Student: The target is a bacterial DUF2007 domain-containing protein, or possibly one domain of it: MLKAVTLAEIEKIFTVIERHGLSREAVVIPLRPAAPGTVNMLANGKLEIVVDSQVPIDDWLATLDANITALMAEDGKR

The starting binder is an antibody Fv, numbered sequentially along each chain: VH: EVQLQQSGAELVKAGASVKLSCPASGLSSTQAYMHWVKQRPEQGLEWIGRIRPNNGETKFDPKFQGKATITADTSSNTAYLQLSSLTSEDTAVYYCARQHIAGFKYWGQGTTLTVSS VL: DIQMTQSSSSFSVSLGDRVTITCKATEDVEGLVAWYQQKPGSAPRLLISGAKKLQTGVPSRFSGSGSGKDYTLSITSLQTEDVATYYCQQNDDDPVTFGGGTKLEIK

Modelled complex:
Amino acid sequence: MLKAVTLAEIEKIFTVIERHGLSREAVVIPLRPAAPGTVNMLANGKLEIVVDSQVPIDDWLATLDANITALMAEDGKR
Amino acid sequence: EVQLQQSGAELVKAGASVKLSCPASGLSSTQAYMHWVKQRPEQGLEWIGRIRPNNGETKFDPKFQGKATITADTSSNTAYLQLSSLTSEDTAVYYCARQHIAGFKYWGQGTTLTVSS
Amino acid sequence: DIQMTQSSSSFSVSLGDRVTITCKATEDVEGLVAWYQQKPGSAPRLLISGAKKLQTGVPSRFSGSGSGKDYTLSITSLQTEDVATYYCQQNDDDPVTFGGGTKLEIK
């Protein structure tokens, strides 16, 4: 049975990305989750956030936050 | 601290080709693109194209198709811009830039190319 | 191709001014707009990415706003080091395009 990303999950993801100073327009969240979930930078500079299909969203948000932090490491540290 | 140290100024005759280099240091991400940008004297910024260094995929502004070739050498973390059939319109400063979230975060100092007749 | 139009090629400004530079795209660019500062002899410096994200090390007197086709860079309380040329850029659709630039000059 295919499970789609819910609006509630999307809102929680937006809270995380906004803490990093990103607008909602800067992300793409495919409705089909995957194992494992991923964060990738697209050629146009948007972040693609593929929600993890096997980890409950509240547990996965910490992983998401860490992945965004690592991806943005070149942006402002040092 | 990402640093892009571009090759030095070039004086080249019309009709020839030139290859400009952009060695990079301090890279910590494998997902970033490298871009080349042209700026003619007293003019604005003009995007030439980009490369994804890990797989060599490129994209160009159609205006530079056939004029520009972009390559990368991952063993040396260097991107290259080759310009062919040079004319006076190619006289410009050429920048390399490393893309980060919807913007070019790190820029080289620019390479001045002068095309003489 | 998406064209980026900056409304003015230059502004005469005074220290302490609030300065607003606007940039209009021919198509919706979904907030994938960056702003750059360039001083003579130097490479452009990224100030704002994603329309609104202030880059580390950029003074808080700079801010970005906008959505759709209309984007704005604002400088509150202009300082001498802010005298430069400012470019907007979209990277929503290839080819990547820049605005024509807006030069700030002291009165």
């Amino acid at each position: 049975m295919l499970k789609a990303v819910t609006l509630a999950e999307i809102e929680k993801i937006f809270t995380v990305i906004e803490r990093h100073g990103l607008s909602r327009e800067a992300v793409v969240i495919p409705l089909r989750p995957a194992a494992p979930g991923t964060v990738n930078m697209l050629a146009n500079g948007k972040l693609e956030i593929v929600v993890d299909s096997q980890v409950p969203i509240d547990d996965w948000l910490a992983t998401l936050d860490a992945n965004i932090t690592a991806l943005m490491a070149e942006d402002g540290k040092r | 601290e990402v640093q892009l140290q571009q090759s030095g100024a070039e004086l080249v005759k019309a009709g020839a080709s030139v290859k400009l280099s952009c060695p990079a240091s301090g890279l910590s991400s494998t997902q970033a693109y490298m871009h080349w940008v042209k700026q003619r004297p007293e003019q604005g910024l003009e995007w030439i194209g980009r490369i994804r260094p890990n797989n060599g995929e490129t994209k160009f502004d159609p205006k530079f198709q056939g004029k520009a070739t972009i390559t990368a050498d991952t063993s040396s973390n260097t991107a290259y811009l080759q310009l062919s059939s040079l004319t006076s319109e190619d006289t410009a400063v050429y920048y390399c830039a490393r893309q980060h979230i919807a913007g070019f975060k790190y820029w080289g100092q620019g390479t001045t190319l002068t095309v003489s007749s | 191709d998406i064209q980026m139009t900056q409304s003015s090629s230059s502004f005469s400004v005074s220290l302490g001014d609030r300065v607003t530079i606007t940039c209009k795209a021919t198509e919706d660019v979904e907030g994938l707009v960056a702003w750059y500062q360039q001083k003579p002899g130097s490479a452009p410096r990224l100030l704002i990415s994603g329309a609104k994200k202030l880059q580390t090390g950029v003074p808080s007197r700079f801010s970005g706003s906008g959505s759709g086709k209309d984007y704005t860079l604002s400088i509150t309380s202009l300082q001498t080091e802010d005298v430069a040329t400012y470019y907007c850029q979209q990277n929503d659709d290839d080819p990547v395009t820049f605005g024509g630039g807006t030069k700030l000059e002291i009165k």

Where is the site?

Tutor: It spans the target's helical residues Glu25, Ala26 and Leu71 to Gly76, strand and loop residues from Val39 to Leu47, and loop residues Gly21 to Ser23 and Arg78. The starting antibody cannot be placed on it with confidence. Every structure and outcome here is computed, and none is measured.

Student: What does heavy-chain His100Gln, in CDR-H3, do?

Tutor: The predicted effect is positive, and this mutant becomes the running best. With histidine there is no reliable pose to compare, but Gln100 hydrogen-bonds to target Glu74 and lies against both Glu74 and Asp75. A neutral amide that donates hydrogen bonds plausibly suits this acidic patch.

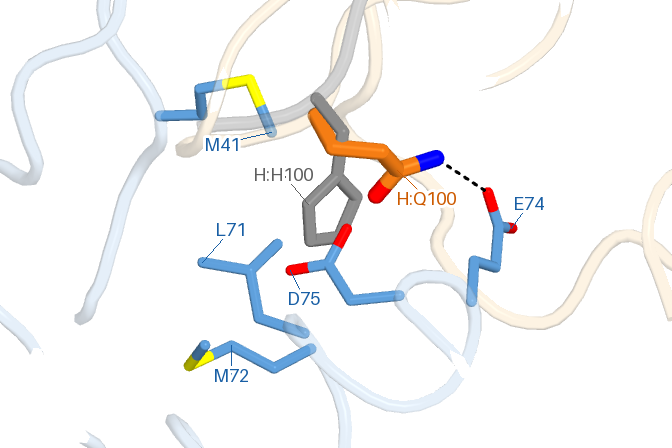
Heavy-chain His100Gln near target Leu71, Glu74 and Asp75, with the old side chain gray, the new one orange and target residues blue. Throughout, dashed lines are the polar contacts of just the one model drawn; the text counts only contacts that most of the models share.

Student: How about heavy-chain Leu27Asp with Ser29Val, in CDR-H1?

Tutor: The pair is strongly disfavored by the calculation. In the running best, Leu27 grazes target Glu74, while Ser29 rests against it and makes a backbone hydrogen bond. The mutant has no dependable pose. An aspartate near Glu74 could be repelled, or branched valine could distort the loop; the two cannot be separated.

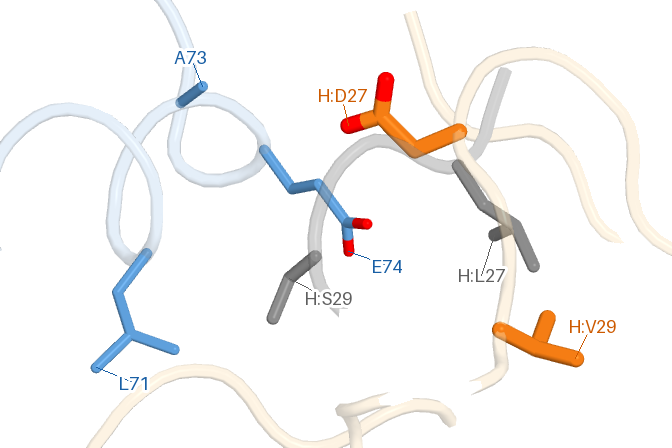
Heavy-chain Leu27Asp and Ser29Val, laid onto the earlier design's pose, near target Leu71, Ala73 and Glu74.

Student: And heavy-chain Gln99Leu, in CDR-H3?

Tutor: It is predicted to be very damaging. Gln99 hydrogen-bonds to the backbone of target Ala43, which a leucine side chain cannot do, and the placement becomes uncertain. That suggests the spot prefers a polar tip.

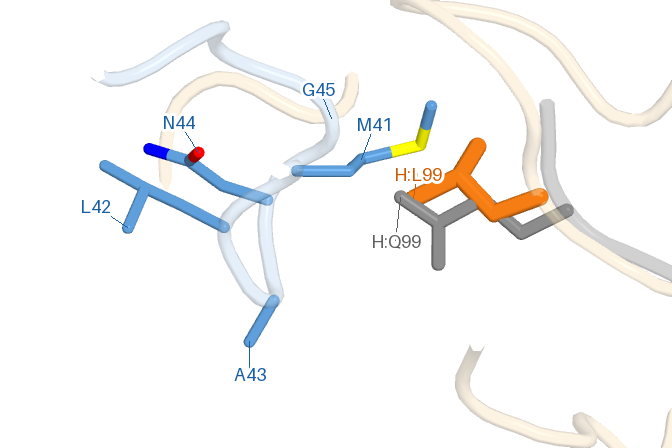
Heavy-chain Gln99Leu beside target Leu42, Ala43, Asn44 and Gly45.

Student: What comes of heavy-chain Arg50His in CDR-H2 with Lys105Leu in CDR-H3?

Tutor: This mutant is less likely to bind, by the model. Arg50 sits against target Ala43 and Lys105 just reaches target Asp75; after the change, no clear pose emerges. Giving up two positive charges may hurt against an acidic site, though neither substitution is tested alone.

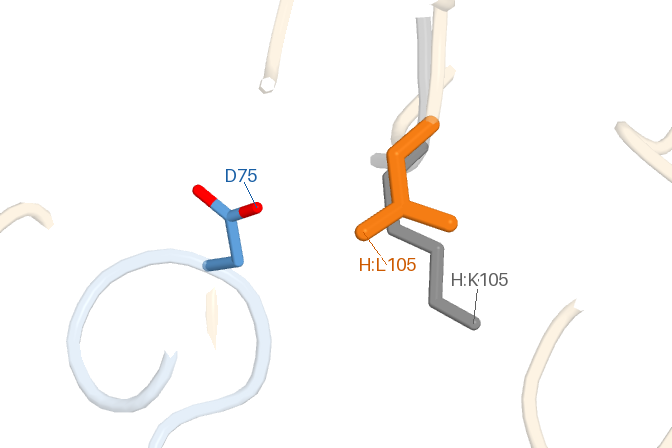
Heavy-chain Lys105Leu near target Asp75.

Student: Take heavy-chain Gln99Met with Tyr106Ile, both in CDR-H3.

Tutor: It is inferior by the score. Gln99 bonds to the backbone of target Ala43, and Tyr106 lies against target Glu74 and bonds to its backbone. Neither replacement has a comparable polar group, which may be why the pose is unresolved. Either could be responsible.

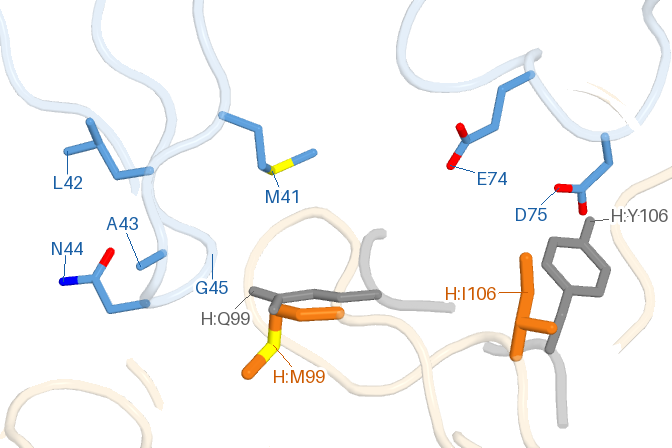
Heavy-chain Gln99Met and Tyr106Ile with target Ala43, Gly45, Glu74 and Asp75.

Student: What about heavy-chain Gln31Arg in CDR-H1 with Ala102Met in CDR-H3?

Tutor: The calculation favors this pair, and both carry forward. Gln31 bonds to the backbone of target Val39 and Met41 and touches Asn40 and Leu71, whereas Arg31 only brushes Asn40 and Met41. Ala102 has no lasting contact, but Met102 nestles against target Ala26, Gly45 and Lys46, with a backbone-to-backbone hydrogen bond to Gly45.

Elsewhere on the heavy chain, Ser28 gains a hydrogen bond to target Glu74, while Arg52 and Gln99 lose theirs to the Met41 and Ala43 backbone. Methionine filling unused space is a tempting explanation, but no mutant isolates it.

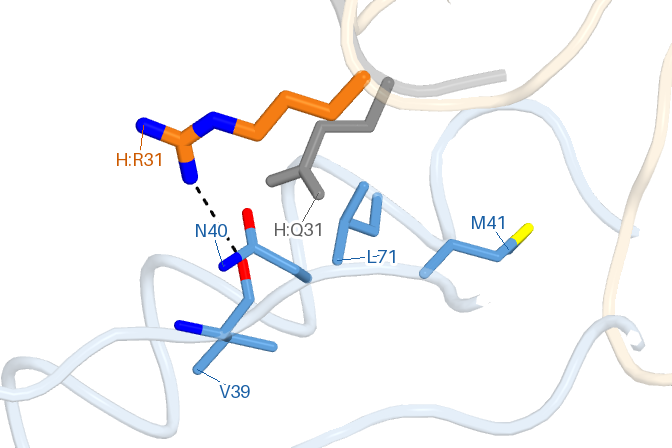
Heavy-chain Gln31Arg beside target Val39, Asn40, Met41 and Leu71.

Student: How does heavy-chain Arg52Asn in CDR-H2 fare with light-chain Leu32Tyr in CDR-L1?

Tutor: The predicted effect is strongly negative. Arg52 skims target Asn40 and Met41, and Leu32 fits against target Asn44 and Lys46. The mutant finds no convincing placement. Tyrosine may be too bulky, or asparagine too short.

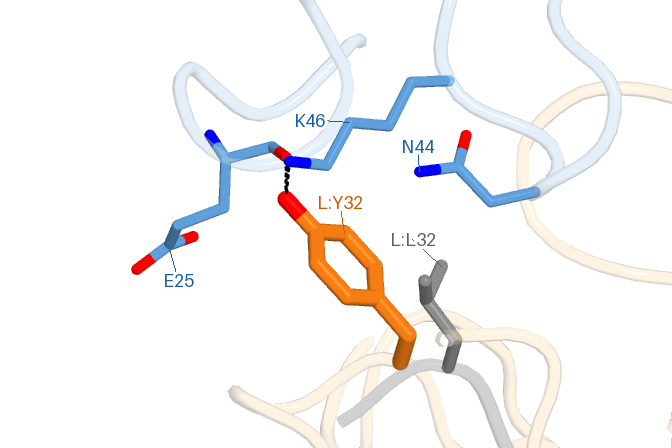
Light-chain Leu32Tyr near target Glu25, Asn44 and Lys46.

Student: And light-chain Lys53Arg, in CDR-L2?

Tutor: That is predicted to be advantageous, and it joins the running best. Lysine hydrogen-bonds to the backbone of target Gly21; arginine instead forms a salt bridge with target Asp75. The charge is unchanged, so the longer reach and forked tip probably matter. Heavy-chain Arg52 also recovers its bond to the target's Met41 backbone, and heavy-chain Gln100 gains contact with Glu74.

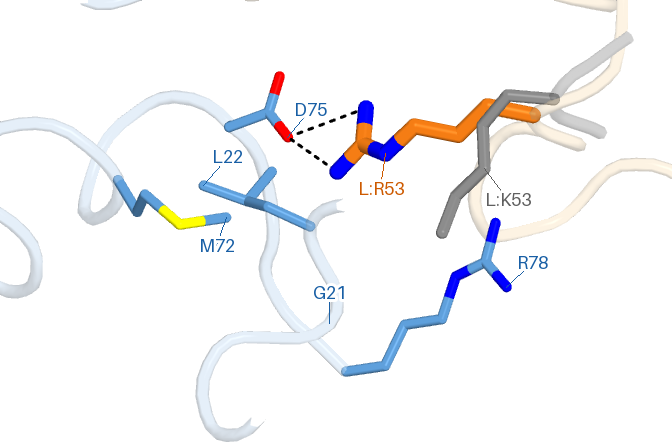
Light-chain Lys53Arg among target Gly21, Leu22, Met72 and Asp75.

Student: What does light-chain Asn91Leu do in CDR-L3?

Tutor: By the model, it makes binding less likely. Asn91 bonds to the backbone of target Ala43 and sits against Asn44; leucine loses the bond and hardly reaches Asn44. Heavy-chain Gln99 trades its contact with target Gly45 for a bond to the Ala43 backbone, apparently without making up the loss.

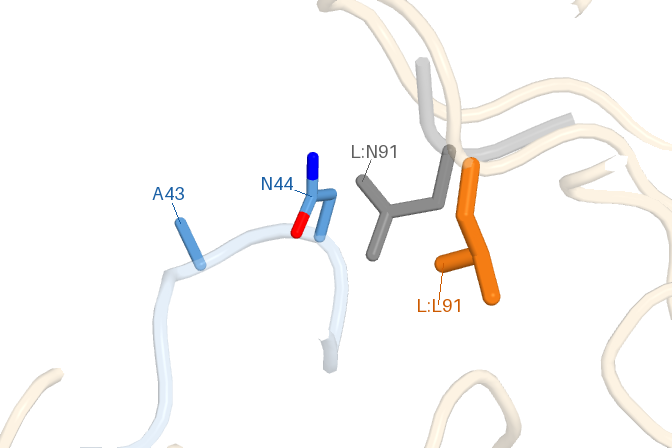
Light-chain Asn91Leu beside target Ala43 and Asn44.

Student: Consider heavy-chain Arg50Met with Gln100Glu.

Tutor: This mutant is far inferior by the score. Met50 keeps only a trace of arginine's contact with target Ala43. Where Gln100 hydrogen-bonds to target Glu74, Glu100 puts one negative charge beside another. The pose shifts: light-chain Glu30 gains a salt bridge with target Lys46, but heavy-chain Ser29 and light-chain Asn91 lose hydrogen bonds, and heavy-chain Met102 leaves Lys46. Repulsion is a likely contributor, though Arg50Met may share the blame.

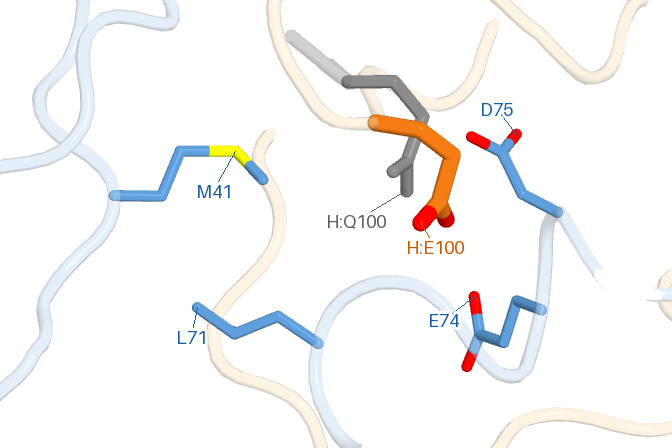
Heavy-chain Gln100Glu near target Leu71, Glu74 and Asp75.

Student: What about light-chain Gly50Ile, in CDR-L2?

Tutor: The calculation disfavors it heavily. Gly50 has no persistent target contact, yet with isoleucine the pose becomes unreliable. Lost contacts cannot explain that; perhaps the loop needs glycine's flexibility, or has no room for a branched side chain.

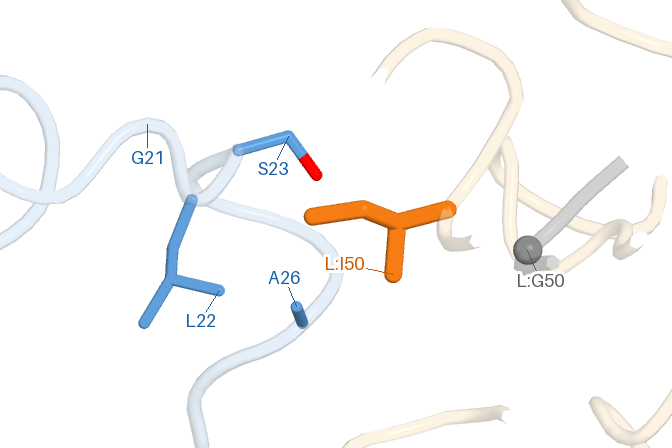
Light-chain Gly50Ile near target Gly21, Leu22, Ser23 and Ala26.

Student: And heavy-chain Gly26Leu, in CDR-H1?

Tutor: Its predicted effect is negative. Glycine only grazes target Glu74, while leucine presses against it. On the heavy chain, Arg31 gains contact with target Leu71 and Tyr106 bonds to the Asp75 backbone, but Val2 loses touch with Glu74 and Ser28 loses its hydrogen bonding there. The added bulk seems to displace better interactions.

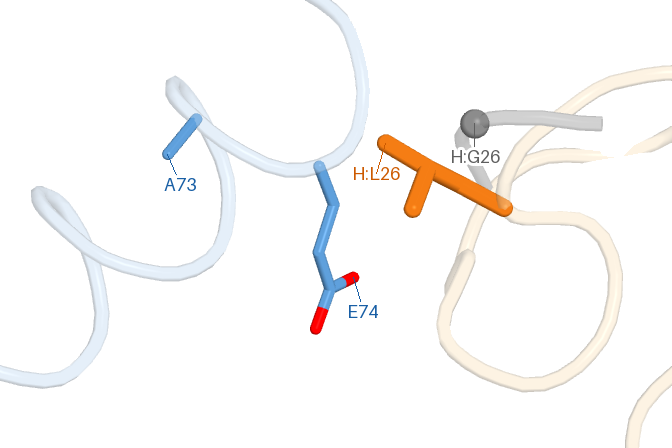
Heavy-chain Gly26Leu beside target Ala73 and Glu74.

Student: How do heavy-chain Gln99Tyr and Lys105Tyr fare together?

Tutor: They are predicted to be severely damaging. In the running best, Gln99 lies against target Gly45 and Lys105 lightly touches target Asp75; with the tyrosines, no pose is trustworthy. The rings may crowd the interface, and a positive charge is lost too. The effects are entangled, but leucine, methionine and tyrosine at 99 all appear in disfavored mutants.

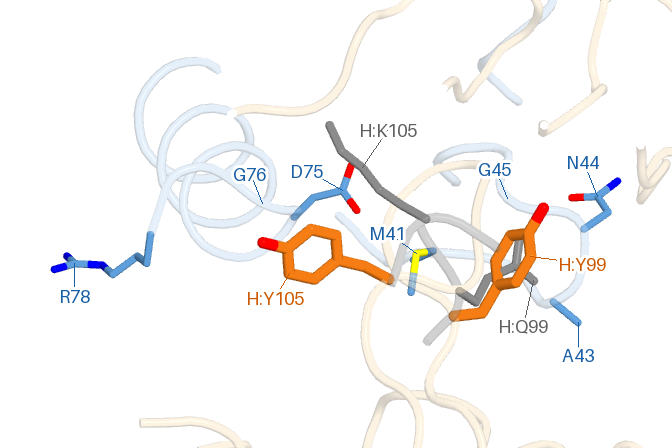
Heavy-chain Gln99Tyr and Lys105Tyr with target Ala43, Gly45, Asp75 and Gly76.

Student: What happens with heavy-chain Arg98Ser, in CDR-H3?

Tutor: The score ranks it inferior. Arg98 forms a salt bridge with target Glu74, and short, neutral serine makes no stable contact. Heavy-chain Val2 and Ser28 also lose contacts with Glu74, suggesting that the bridge helps organize its neighbors. New contacts from heavy-chain Met102 to target Gly45 and light-chain Arg53 to target Met72 do not appear to compensate.

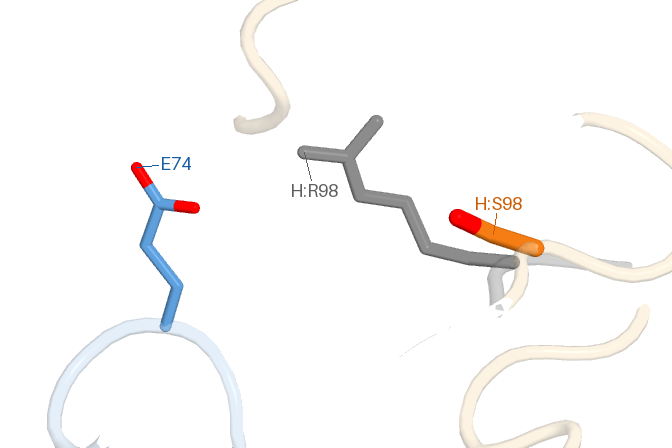
Heavy-chain Arg98Ser near target Glu74.

Student: And light-chain Gly31Phe with Leu32Val, in CDR-L1?

Tutor: This mutant is more likely to bind, by the model, and both substitutions are kept. Gly31 has no regular contact, whereas Phe31 leans on target Glu25. Val32 retains leucine's contacts with target Asn44 and Lys46, and light-chain Glu30 gains a backbone hydrogen bond to Lys46.

On the heavy chain, Gln99 leaves target Gly45 and bonds to the Ala43 backbone again, Met102 gains contact with Gly45, and Tyr33 and Arg50 lose contact with Leu42 and Ala43, respectively. The ring may add useful surface while valine makes room, but their shares are unknown.

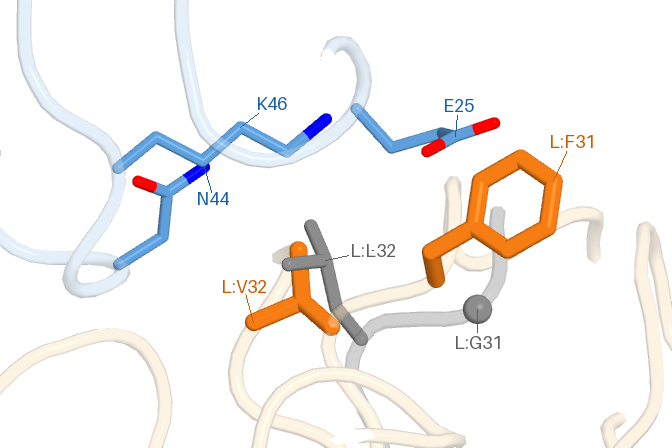
Light-chain Gly31Phe and Leu32Val with target Glu25, Asn44 and Lys46.

Student: Which design is best overall?

Tutor: That one, combining heavy-chain Gln31Arg, His100Gln and Ala102Met with light-chain Gly31Phe, Leu32Val and Lys53Arg. It is far superior to the start by the score, although its predicted interface is only moderately confident.

Its sequence is: VH: EVQLQQSGAELVKAGASVKLSCPASGLSSTRAYMHWVKQRPEQGLEWIGRIRPNNGETKFDPKFQGKATITADTSSNTAYLQLSSLTSEDTAVYYCARQQIMGFKYWGQGTTLTVSS VL: DIQMTQSSSSFSVSLGDRVTITCKATEDVEFVVAWYQQKPGSAPRLLISGAKRLQTGVPSRFSGSGSGKDYTLSITSLQTEDVATYYCQQNDDDPVTFGGGTKLEIK

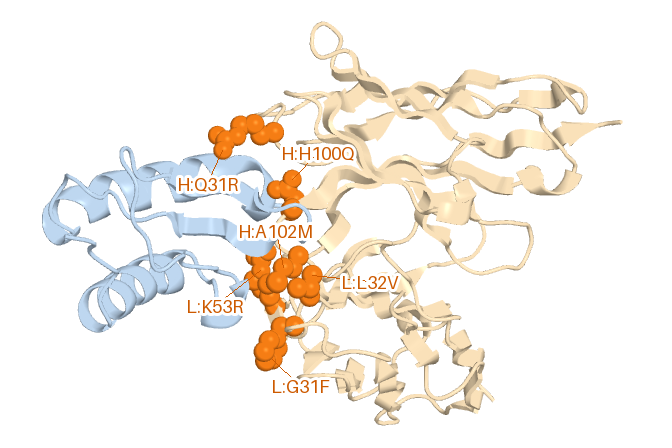
The whole final complex, with the target pale blue, the binder pale orange and side chains that differ from the start as orange spheres.

Student: So what does this target want from a binder?

Tutor: The predictions favor positive charges and hydrogen-bond donors around target Glu74 and Asp75. Heavy-chain Arg98 and light-chain Arg53 supply salt bridges, and heavy-chain Gln100 supplies a neutral amide, each supported by a single substitution. Heavy-chain Ser28, Ser29, Lys105 and Tyr106 add hydrogen bonds there.

Along target Asn40 to Ala43, they favor polar partners: amides at heavy-chain 99 and light-chain 91 for the Ala43 backbone, with heavy-chain Arg31 and Arg52 reaching Asn40 and Met41. Nonpolar side chains appear to suit the neighboring surface, with heavy-chain Ile101 at target Leu22 and Leu47, heavy-chain Met102 at Ala26, Gly45 and Lys46, and light-chain Phe31 and Val32 at Glu25, Asn44 and Lys46. Those assignments rest on paired substitutions or contacts alone.

The predictions argue against replacing the amides that meet Ala43 with greasy side chains, removing the Arg98 salt bridge, or adding bulk at heavy-chain Gly26 or light-chain Gly50. With less certainty, since the evidence comes from pairs, they also disfavor acidic side chains near target Glu74.